Researcher: The target is a bacterial PAC domain-containing protein: MLFDKMSADMVKALIETIPAEITVIDANDEVVGWNKHETRVFRRPMTAMGMNFRQCHPQKSLDLVERLVGELKAGTRDKATFWIDLEVVKGEPKHKMLIEFYALRDDKGNYLGCLEFTQDVQEIRELQGQRRLMD

The starting antibody Fv, numbered sequentially along each chain, is: VH: QVQLKQSGAELVRPGASVKLSCKASGYTFTYYFLNWLKKRPGQGLEWIARINPENGRVYYNENFKDKATLTAEKSSSNVYMQLSSLTSEDSAVYFCARLTFGANPFGAFTEDVWGTGTTVTVSS VL: DIVMTQSQKFMSTSGGDRVSITCKTSQNVFYYVAWFQQKPGQSPKLLIYSADNRATGVSDRFTGSGSGTEFIFTISYAQSEDLADYFCHQYYVIPETFGAGTKLELK

Predicted starting complex, target first:
Amino acid sequence: MLFDKMSADMVKALIETIPAEITVIDANDEVVGWNKHETRVFRRPMTAMGMNFRQCHPQKSLDLVERLVGELKAGTRDKATFWIDLEVVKGEPKHKMLIEFYALRDDKGNYLGCLEFTQDVQEIRELQGQRRLMD
Amino acid sequence: QVQLKQSGAELVRPGASVKLSCKASGYTFTYYFLNWLKKRPGQGLEWIARINPENGRVYYNENFKDKATLTAEKSSSNVYMQLSSLTSEDSAVYFCARLTFGANPFGAFTEDVWGTGTTVTVSS
Amino acid sequence: DIVMTQSQKFMSTSGGDRVSITCKTSQNVFYYVAWFQQKPGQSPKLLIYSADNRATGVSDRFTGSGSGTEFIFTISYAQSEDLADYFCHQYYVIPETFGAGTKLELK
């Protein structure tokens, strides 16, 4: 309803413009898409398309990933949030990276998959005062 | 320890088929895609196909689509490749290889563990 | 298919010298290039992935650099144990493709 007037090109541009790195995982735990392919910090080769989501994480984190996916599918969790310090540019101070997972559900509440949503929040953490539009 | 153990050398006649095996151990078999690759002397490696052992889905190189058939057997942690209608061009060393377990953010899906190789010789 | 070109088929070393091998790609592969070492009768061994990351347990004498369509693999002080074939590999798109290799020989 709210999106009925958006063309496929408009939806693509919206997703590409969002100031976050988006990865979409389907109900079979497979990677089905991402934005910002050429500019994202957490780069993905095209061979990542269709890969199992578990292969996109270190083996040492796998028990946590299994718990997260299970809870999202069961409906006992709708999101998870964590953050890391990452060297985005070699030799420069690390940036705080906020990483979130969201369950994607249809209007009936059925699990469609998972959204991975990642933001570089370093500059946001350092904001001071107020800045008016166009200043 | 992570290992990929391949079946022994094969000497076969033109027109025959051969089935090569790759046994995985030391890791969770269904979590990693496996590639099969061909090596002939003086040539670069050729990627044949890869298989998702979780669901049996295979992605073939178009040049090998009518030559190779991959299957996986979860119960024994084996991947198989059948080569059909063999010719002298199929004489090579064949490798299975595991794609890396990607570490976010630097995850890479390249071959980190290789099998020992299986030599196939098609006699003229 | 993305063509991986290693123009040097052979390279010679007297030991202790710096050896560099270039790999050019026919299309942009960003940084999704790996370098492998293969000794006669052995399986390939991963040395470098993502253009410049050393695989676990690989000596820091081995380095990689480049992005896009040109990649360089360097051995800072070549040793007798480094005599092998070296080949580049792109894993950006399927089919994955490989260079024909460069054989490092003792002079």

Modeller: Every structure and binding outcome here is a prediction, with no measurement behind it.

Researcher: Is binding better after heavy-chain N55R + light-chain Y32F?

Modeller: Better, yes, as predicted, and this becomes the parent sequence. Heavy-chain R55 hydrogen-bonds to target N28 and takes over the salt bridge to target E30 from heavy-chain R57. Light-chain F32 gives up a hydrogen bond to the target R44 backbone, but its ring now covers R43 as well as R44 and P45. Either substitution could be responsible.

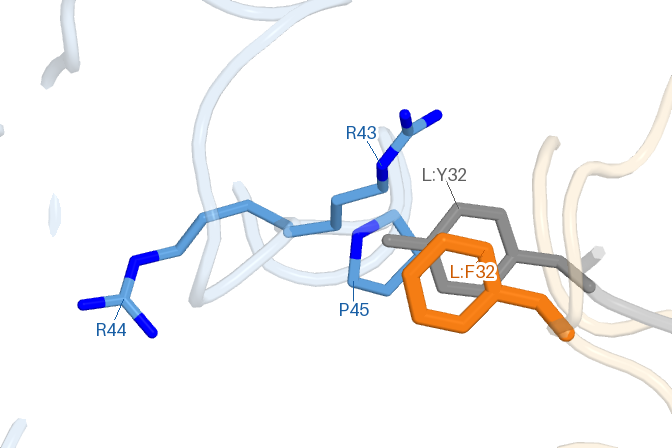
Light-chain Y32F by target R43, R44 and P45, with the old side chain gray, the new one orange and target residues blue. Dashes in these pictures mark polar contacts in a single prediction; the text goes by what most predictions agree on, which may be fewer bonds.

Researcher: Does the heavy-chain F106S variant lose affinity?

Modeller: No, predicted affinity is preserved. This CDR-H3 residue only grazes the target, at L86 before and R43 after, so its ring seems dispensable here. Without a gain, the parent sequence stays.

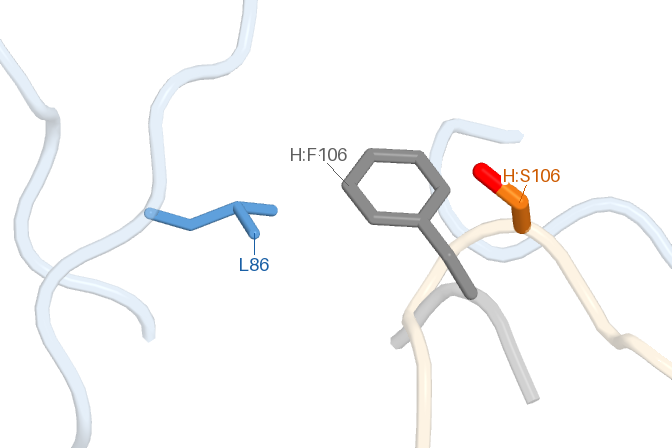
Heavy-chain F106S near target L86.

Researcher: What's the likely effect of heavy-chain Y31F?

Modeller: Likely no real change, so tyrosine stays. The CDR-H1 ring still rests against target R54. Removing the hydroxyl ends the hydrogen bond and contact with target E66, apparently at little cost.

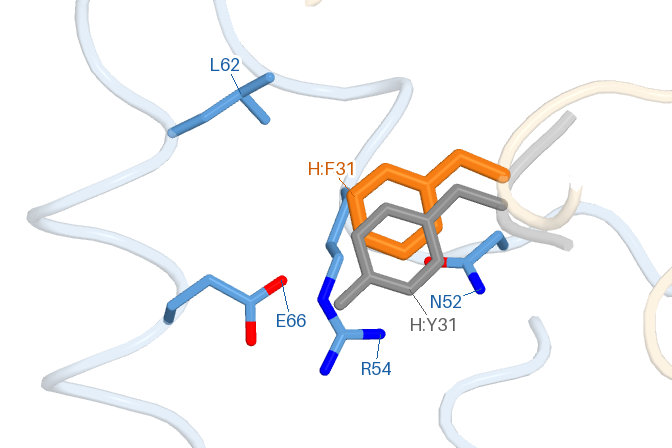
Heavy-chain Y31F among target N52, R54, L62 and E66.

Researcher: Does light-chain F32L improve binding?

Modeller: No, it's predicted to be far worse, and is dropped. In CDR-L1, phenylalanine spans target R43, R44 and P45, whereas leucine reaches only P45. That target loop probably needs a broad, flat ring against it.

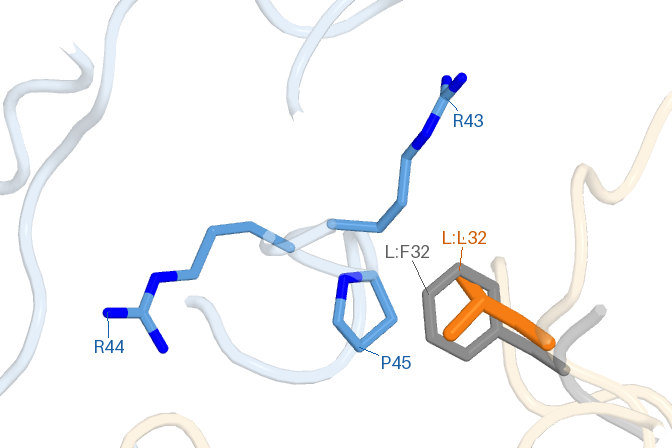
Light-chain F32L beside target R43, R44 and P45.

Researcher: Is affinity lost with light-chain F30Y?

Modeller: No, modelled affinity is about the same. The CDR-L1 ring stays against target R43 and its new hydroxyl bonds to target E38, while some heavy-chain contacts shift. The parent sequence is unchanged.

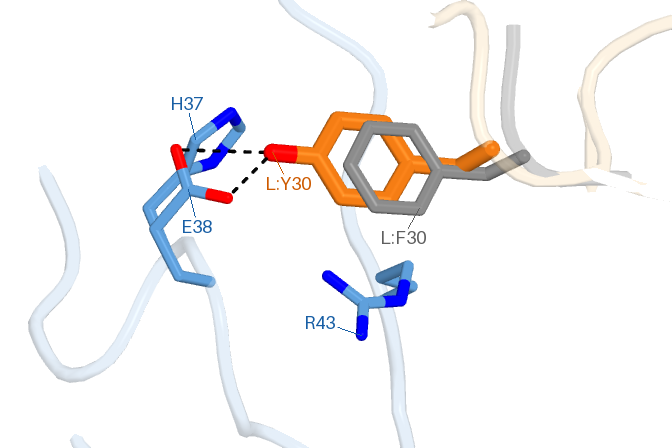
Light-chain F30Y with target H37, E38 and R43.

Researcher: What should I expect from heavy-chain G102S?

Modeller: Probably no real change. Neither glycine nor serine makes lasting contact with the target from this CDR-H3 position, and glycine is retained.

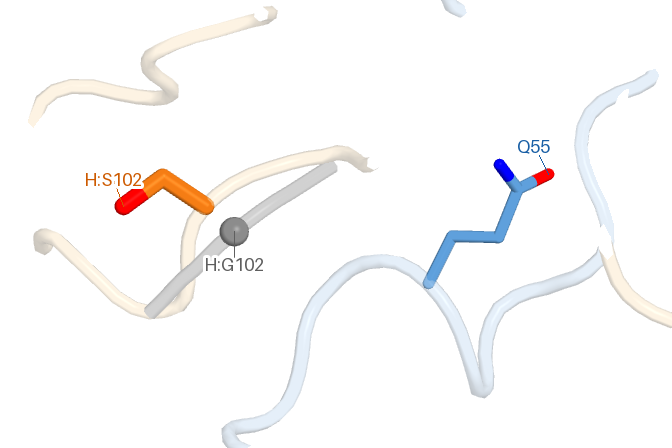
Heavy-chain G102S with target Q55.

Researcher: Is binding better after light-chain F32Q, or not?

Modeller: It's predicted to be far worse, so phenylalanine stays. The complex can't be modelled reliably, leaving glutamine's contacts unknown. As with leucine, I'd suspect the loss of the aromatic face against target R43, R44 and P45.

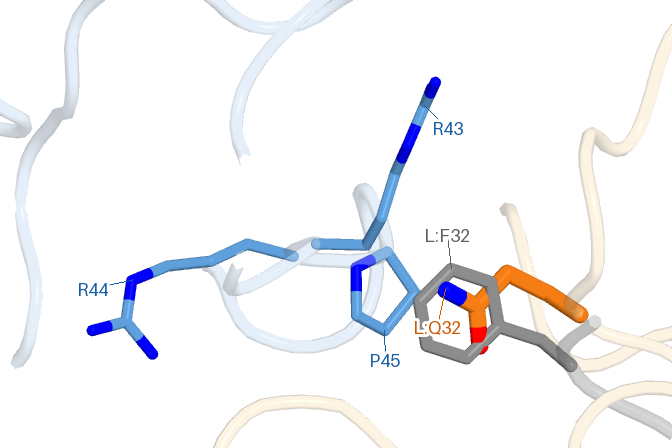
Light-chain F32Q with target R43, R44 and P45.

Researcher: Does light-chain F30E cost affinity?

Modeller: No, computed affinity holds level, and the parent sequence stands. Despite its opposite charge, glutamate only brushes target R43, where the ring sits snugly. New hydrogen bonds from light-chain D52 and N53 to target K90 may offset those lost to target H37 and Q59.

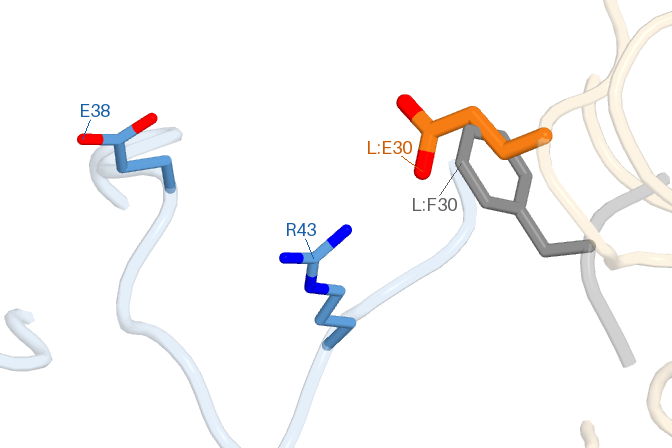
Light-chain F30E near target E38 and R43.

Researcher: What's the likely effect of heavy-chain Y32K+F106L + light-chain F30Y?

Modeller: Likely little difference, so the set isn't kept. Heavy-chain K32 loses the tyrosine's close fit with target Q55 and its hydrogen bond to Q59. Meanwhile heavy-chain L106 meets target R44 with its side chain and a backbone hydrogen bond, and light-chain Y30 bonds to target E38. Gains and losses may cancel.

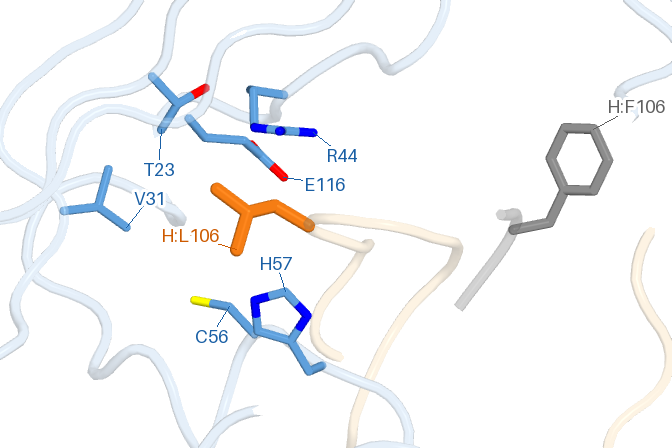
Heavy-chain F106L near target R44, C56 and H57, with the old binder laid onto the new pose.

Researcher: Is binding better with heavy-chain E54N + light-chain F30Y+V93S?

Modeller: Yes, the prediction is better, and all three enter the parent sequence. Light-chain Y30 again bonds to target E38, while light-chain S93 loosens the contact with target M46. Heavy-chain 54, previously without stable contact, now skims target N28 and E30, and removing its negative charge may ease repulsion. Light-chain F30Y alone is neutral, so the others probably matter, but neither is isolated.

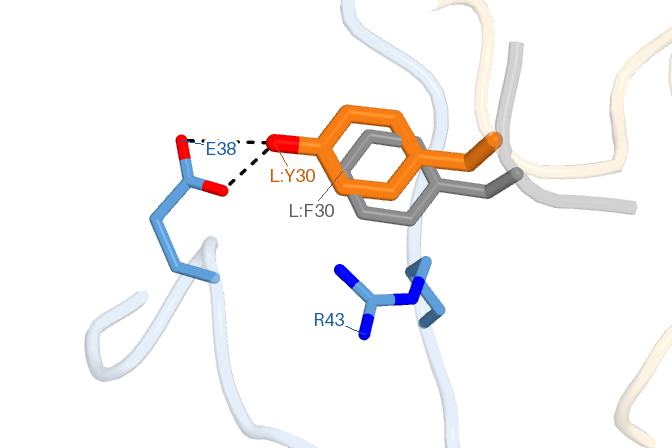
Light-chain F30Y beside target E38 and R43.

Researcher: Does the heavy-chain L99F variant lose affinity?

Modeller: No, it gains predicted affinity and is carried forward. This CDR-H3 residue trades contact with target M51 and a backbone hydrogen bond to Q55 for a ring against target T47. Heavy-chain Y31 picks up target N52 and its own backbone bond to Q55, so the benefit may come from the loops settling differently.

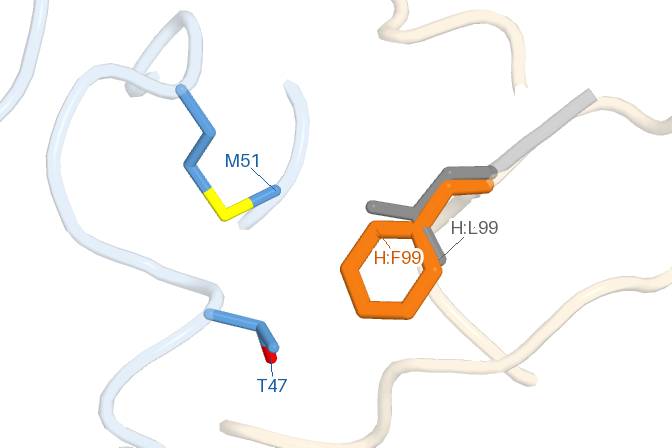
Heavy-chain L99F with target T47 and M51.

Researcher: What is heavy-chain Y32F+F101L+F109W likely to do?

Modeller: Likely very little, and the parent sequence stays. Heavy-chain F32 keeps the contact with target Q55, position 101 moves from target C56 to M51, and position 109 loses its faint touch on target C56. These hydrophobic replacements seem tolerated as a group.

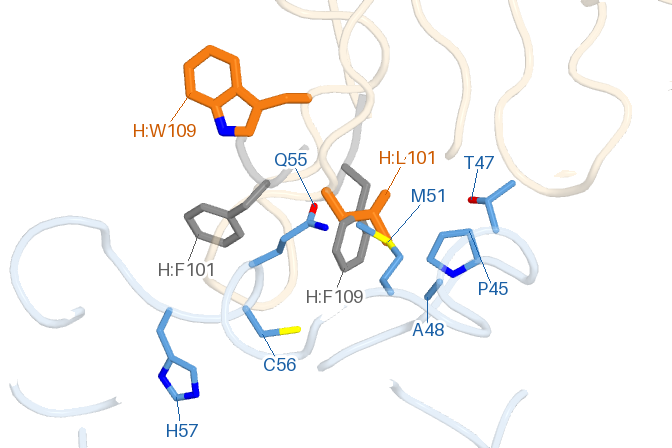
Heavy-chain F101L+F109W near target M51, Q55 and C56.

Researcher: Does binding improve after heavy-chain Y31G+F109L + light-chain Y92L?

Modeller: No, it's computed to be far worse, and the set is discarded. Glycine strips away heavy-chain Y31's hydrogen bonds to target R54, Q55 and E66. Light-chain L92 keeps the backbone bonds to target M46 and T47 but loses H37 and the close fit against M46. Heavy-chain 109 has little contact either way. The two lost tyrosines are plausible causes, though this step can't separate the three substitutions.

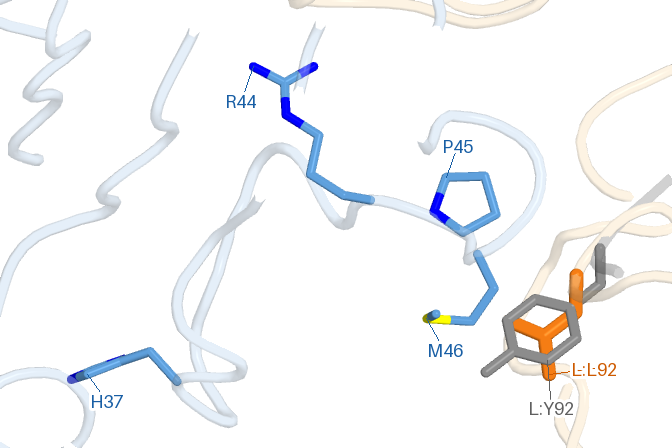
Light-chain Y92L among target H37, R44, P45 and M46.

Researcher: Does light-chain I94L weaken binding?

Modeller: No, predicted binding strengthens, and leucine joins the parent sequence. Isoleucine hardly reaches target T47 from CDR-L3, while leucine, branching farther from the backbone, settles against it. Heavy-chain R50 also gains a hydrogen bond to the target M49 backbone. The closer fit may outweigh hydrogen bonds lost to target E30 and E66.

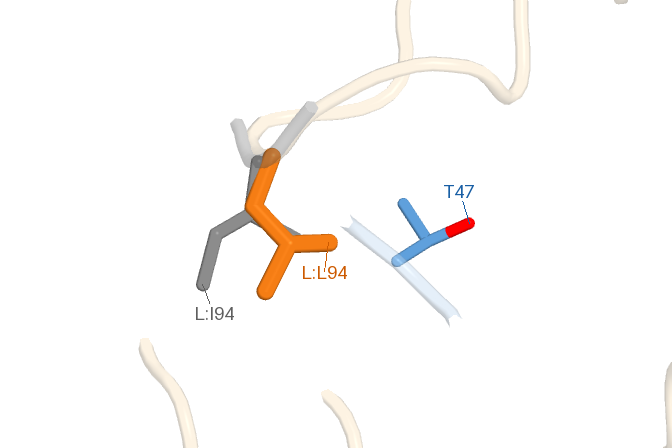
Light-chain I94L beside target T47.

Researcher: What's the likely effect of heavy-chain F109W alone?

Modeller: Likely a loss in binding, so it isn't kept. Phenylalanine now lies along target C56, H57 and P58. Tryptophan holds C56 but leaves the other two for P45 and M51, perhaps because the larger ring is harder to seat.

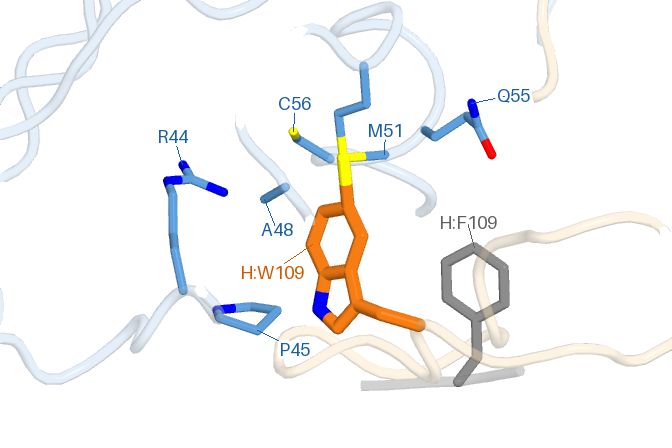
Heavy-chain F109W near target P45, M51 and C56, with the old binder laid onto the new pose.

Researcher: Is binding better after heavy-chain A103T+F109W?

Modeller: Not better; it's predicted to match the parent sequence, which stays. Here tryptophan keeps target C56, H57 and P58. Comparison with the previous step suggests that threonine offsets the tryptophan's cost. Its contacts don't explain how, since alanine only grazes target R43 and R44, and threonine just R43.

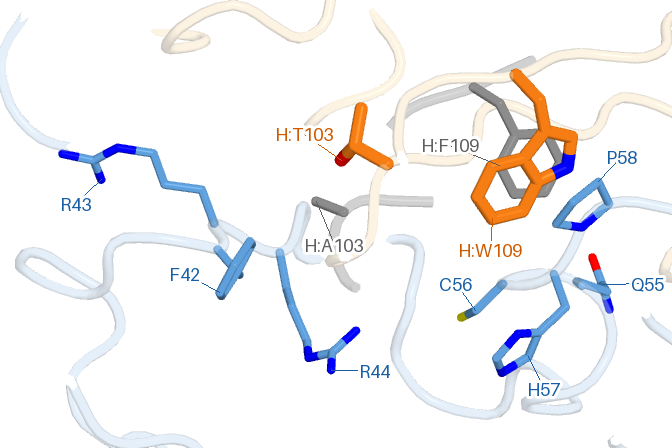
Heavy-chain A103T+F109W with target R43, R44, C56, H57 and P58.

Researcher: Does the heavy-chain T100D+F109W variant lose affinity?

Modeller: Yes, the predicted loss is large, and the pair is dropped. Tryptophan leaves target C56, H57 and P58 for P45 alone. Heavy-chain 100 only skims target Q55 before and after, yet aspartate seems to deepen the loss, possibly because its charge unsettles CDR-H3.

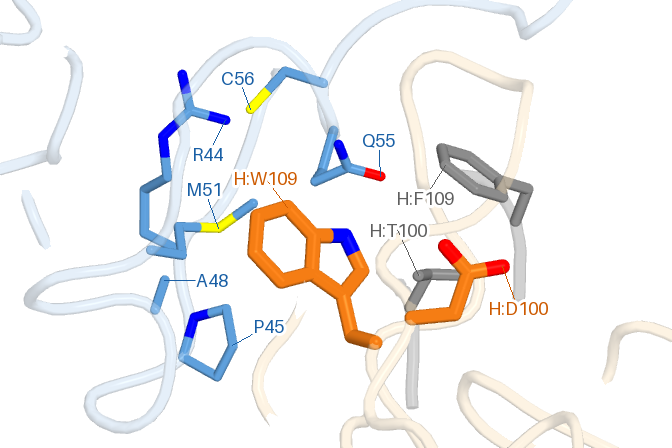
Heavy-chain T100D+F109W near target P45, Q55 and C56, with the old binder laid onto the new pose.

Researcher: Which design is best overall?

Modeller: The one with heavy-chain E54N+N55R+L99F and light-chain F30Y+Y32F+V93S+I94L. Its interface is confidently modelled, and it is predicted to bind far better than the start: VH: QVQLKQSGAELVRPGASVKLSCKASGYTFTYYFLNWLKKRPGQGLEWIARINPNRGRVYYNENFKDKATLTAEKSSSNVYMQLSSLTSEDSAVYFCARFTFGANPFGAFTEDVWGTGTTVTVSS VL: DIVMTQSQKFMSTSGGDRVSITCKTSQNVYYFVAWFQQKPGQSPKLLIYSADNRATGVSDRFTGSGSGTEFIFTISYAQSEDLADYFCHQYYSLPETFGAGTKLELK

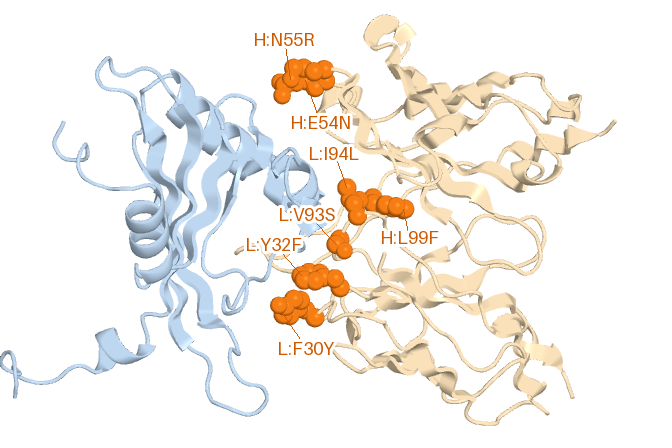
The final complex, with the target pale blue, the binder pale orange and side chains that differ from the start as orange spheres.

Researcher: So what does this target want from a binder?

Modeller: The predictions favor light-chain aromatics along target R43 to M46. The clearest case is light-chain F32. Light-chain Y92 adds a ring and hydrogen bond at target H37, plus backbone bonds to M46 and T47. Around target T47, leucine at light-chain 94 and phenylalanine at heavy-chain 99 each help as single substitutions, though the latter's contact doesn't persist in the final model.

Heavy-chain Y31, Y32, F33, F101 and F109 cover much of target G50 to P58, with phenylalanine safer than tryptophan at 109. Neutral or positive residues at heavy-chain 54 and 55 may suit target E30, but that evidence comes only from combinations.

Light-chain 30 and heavy-chain 102 and 106 tolerate the changes tried, and a single hydrogen bond to target E38 or E66 makes little difference. The predictions argue against replacing the light-chain 32 ring with leucine or glutamine, removing the rings at heavy-chain 31 and 109 and light-chain 92 together, or pairing heavy-chain D100 with W109.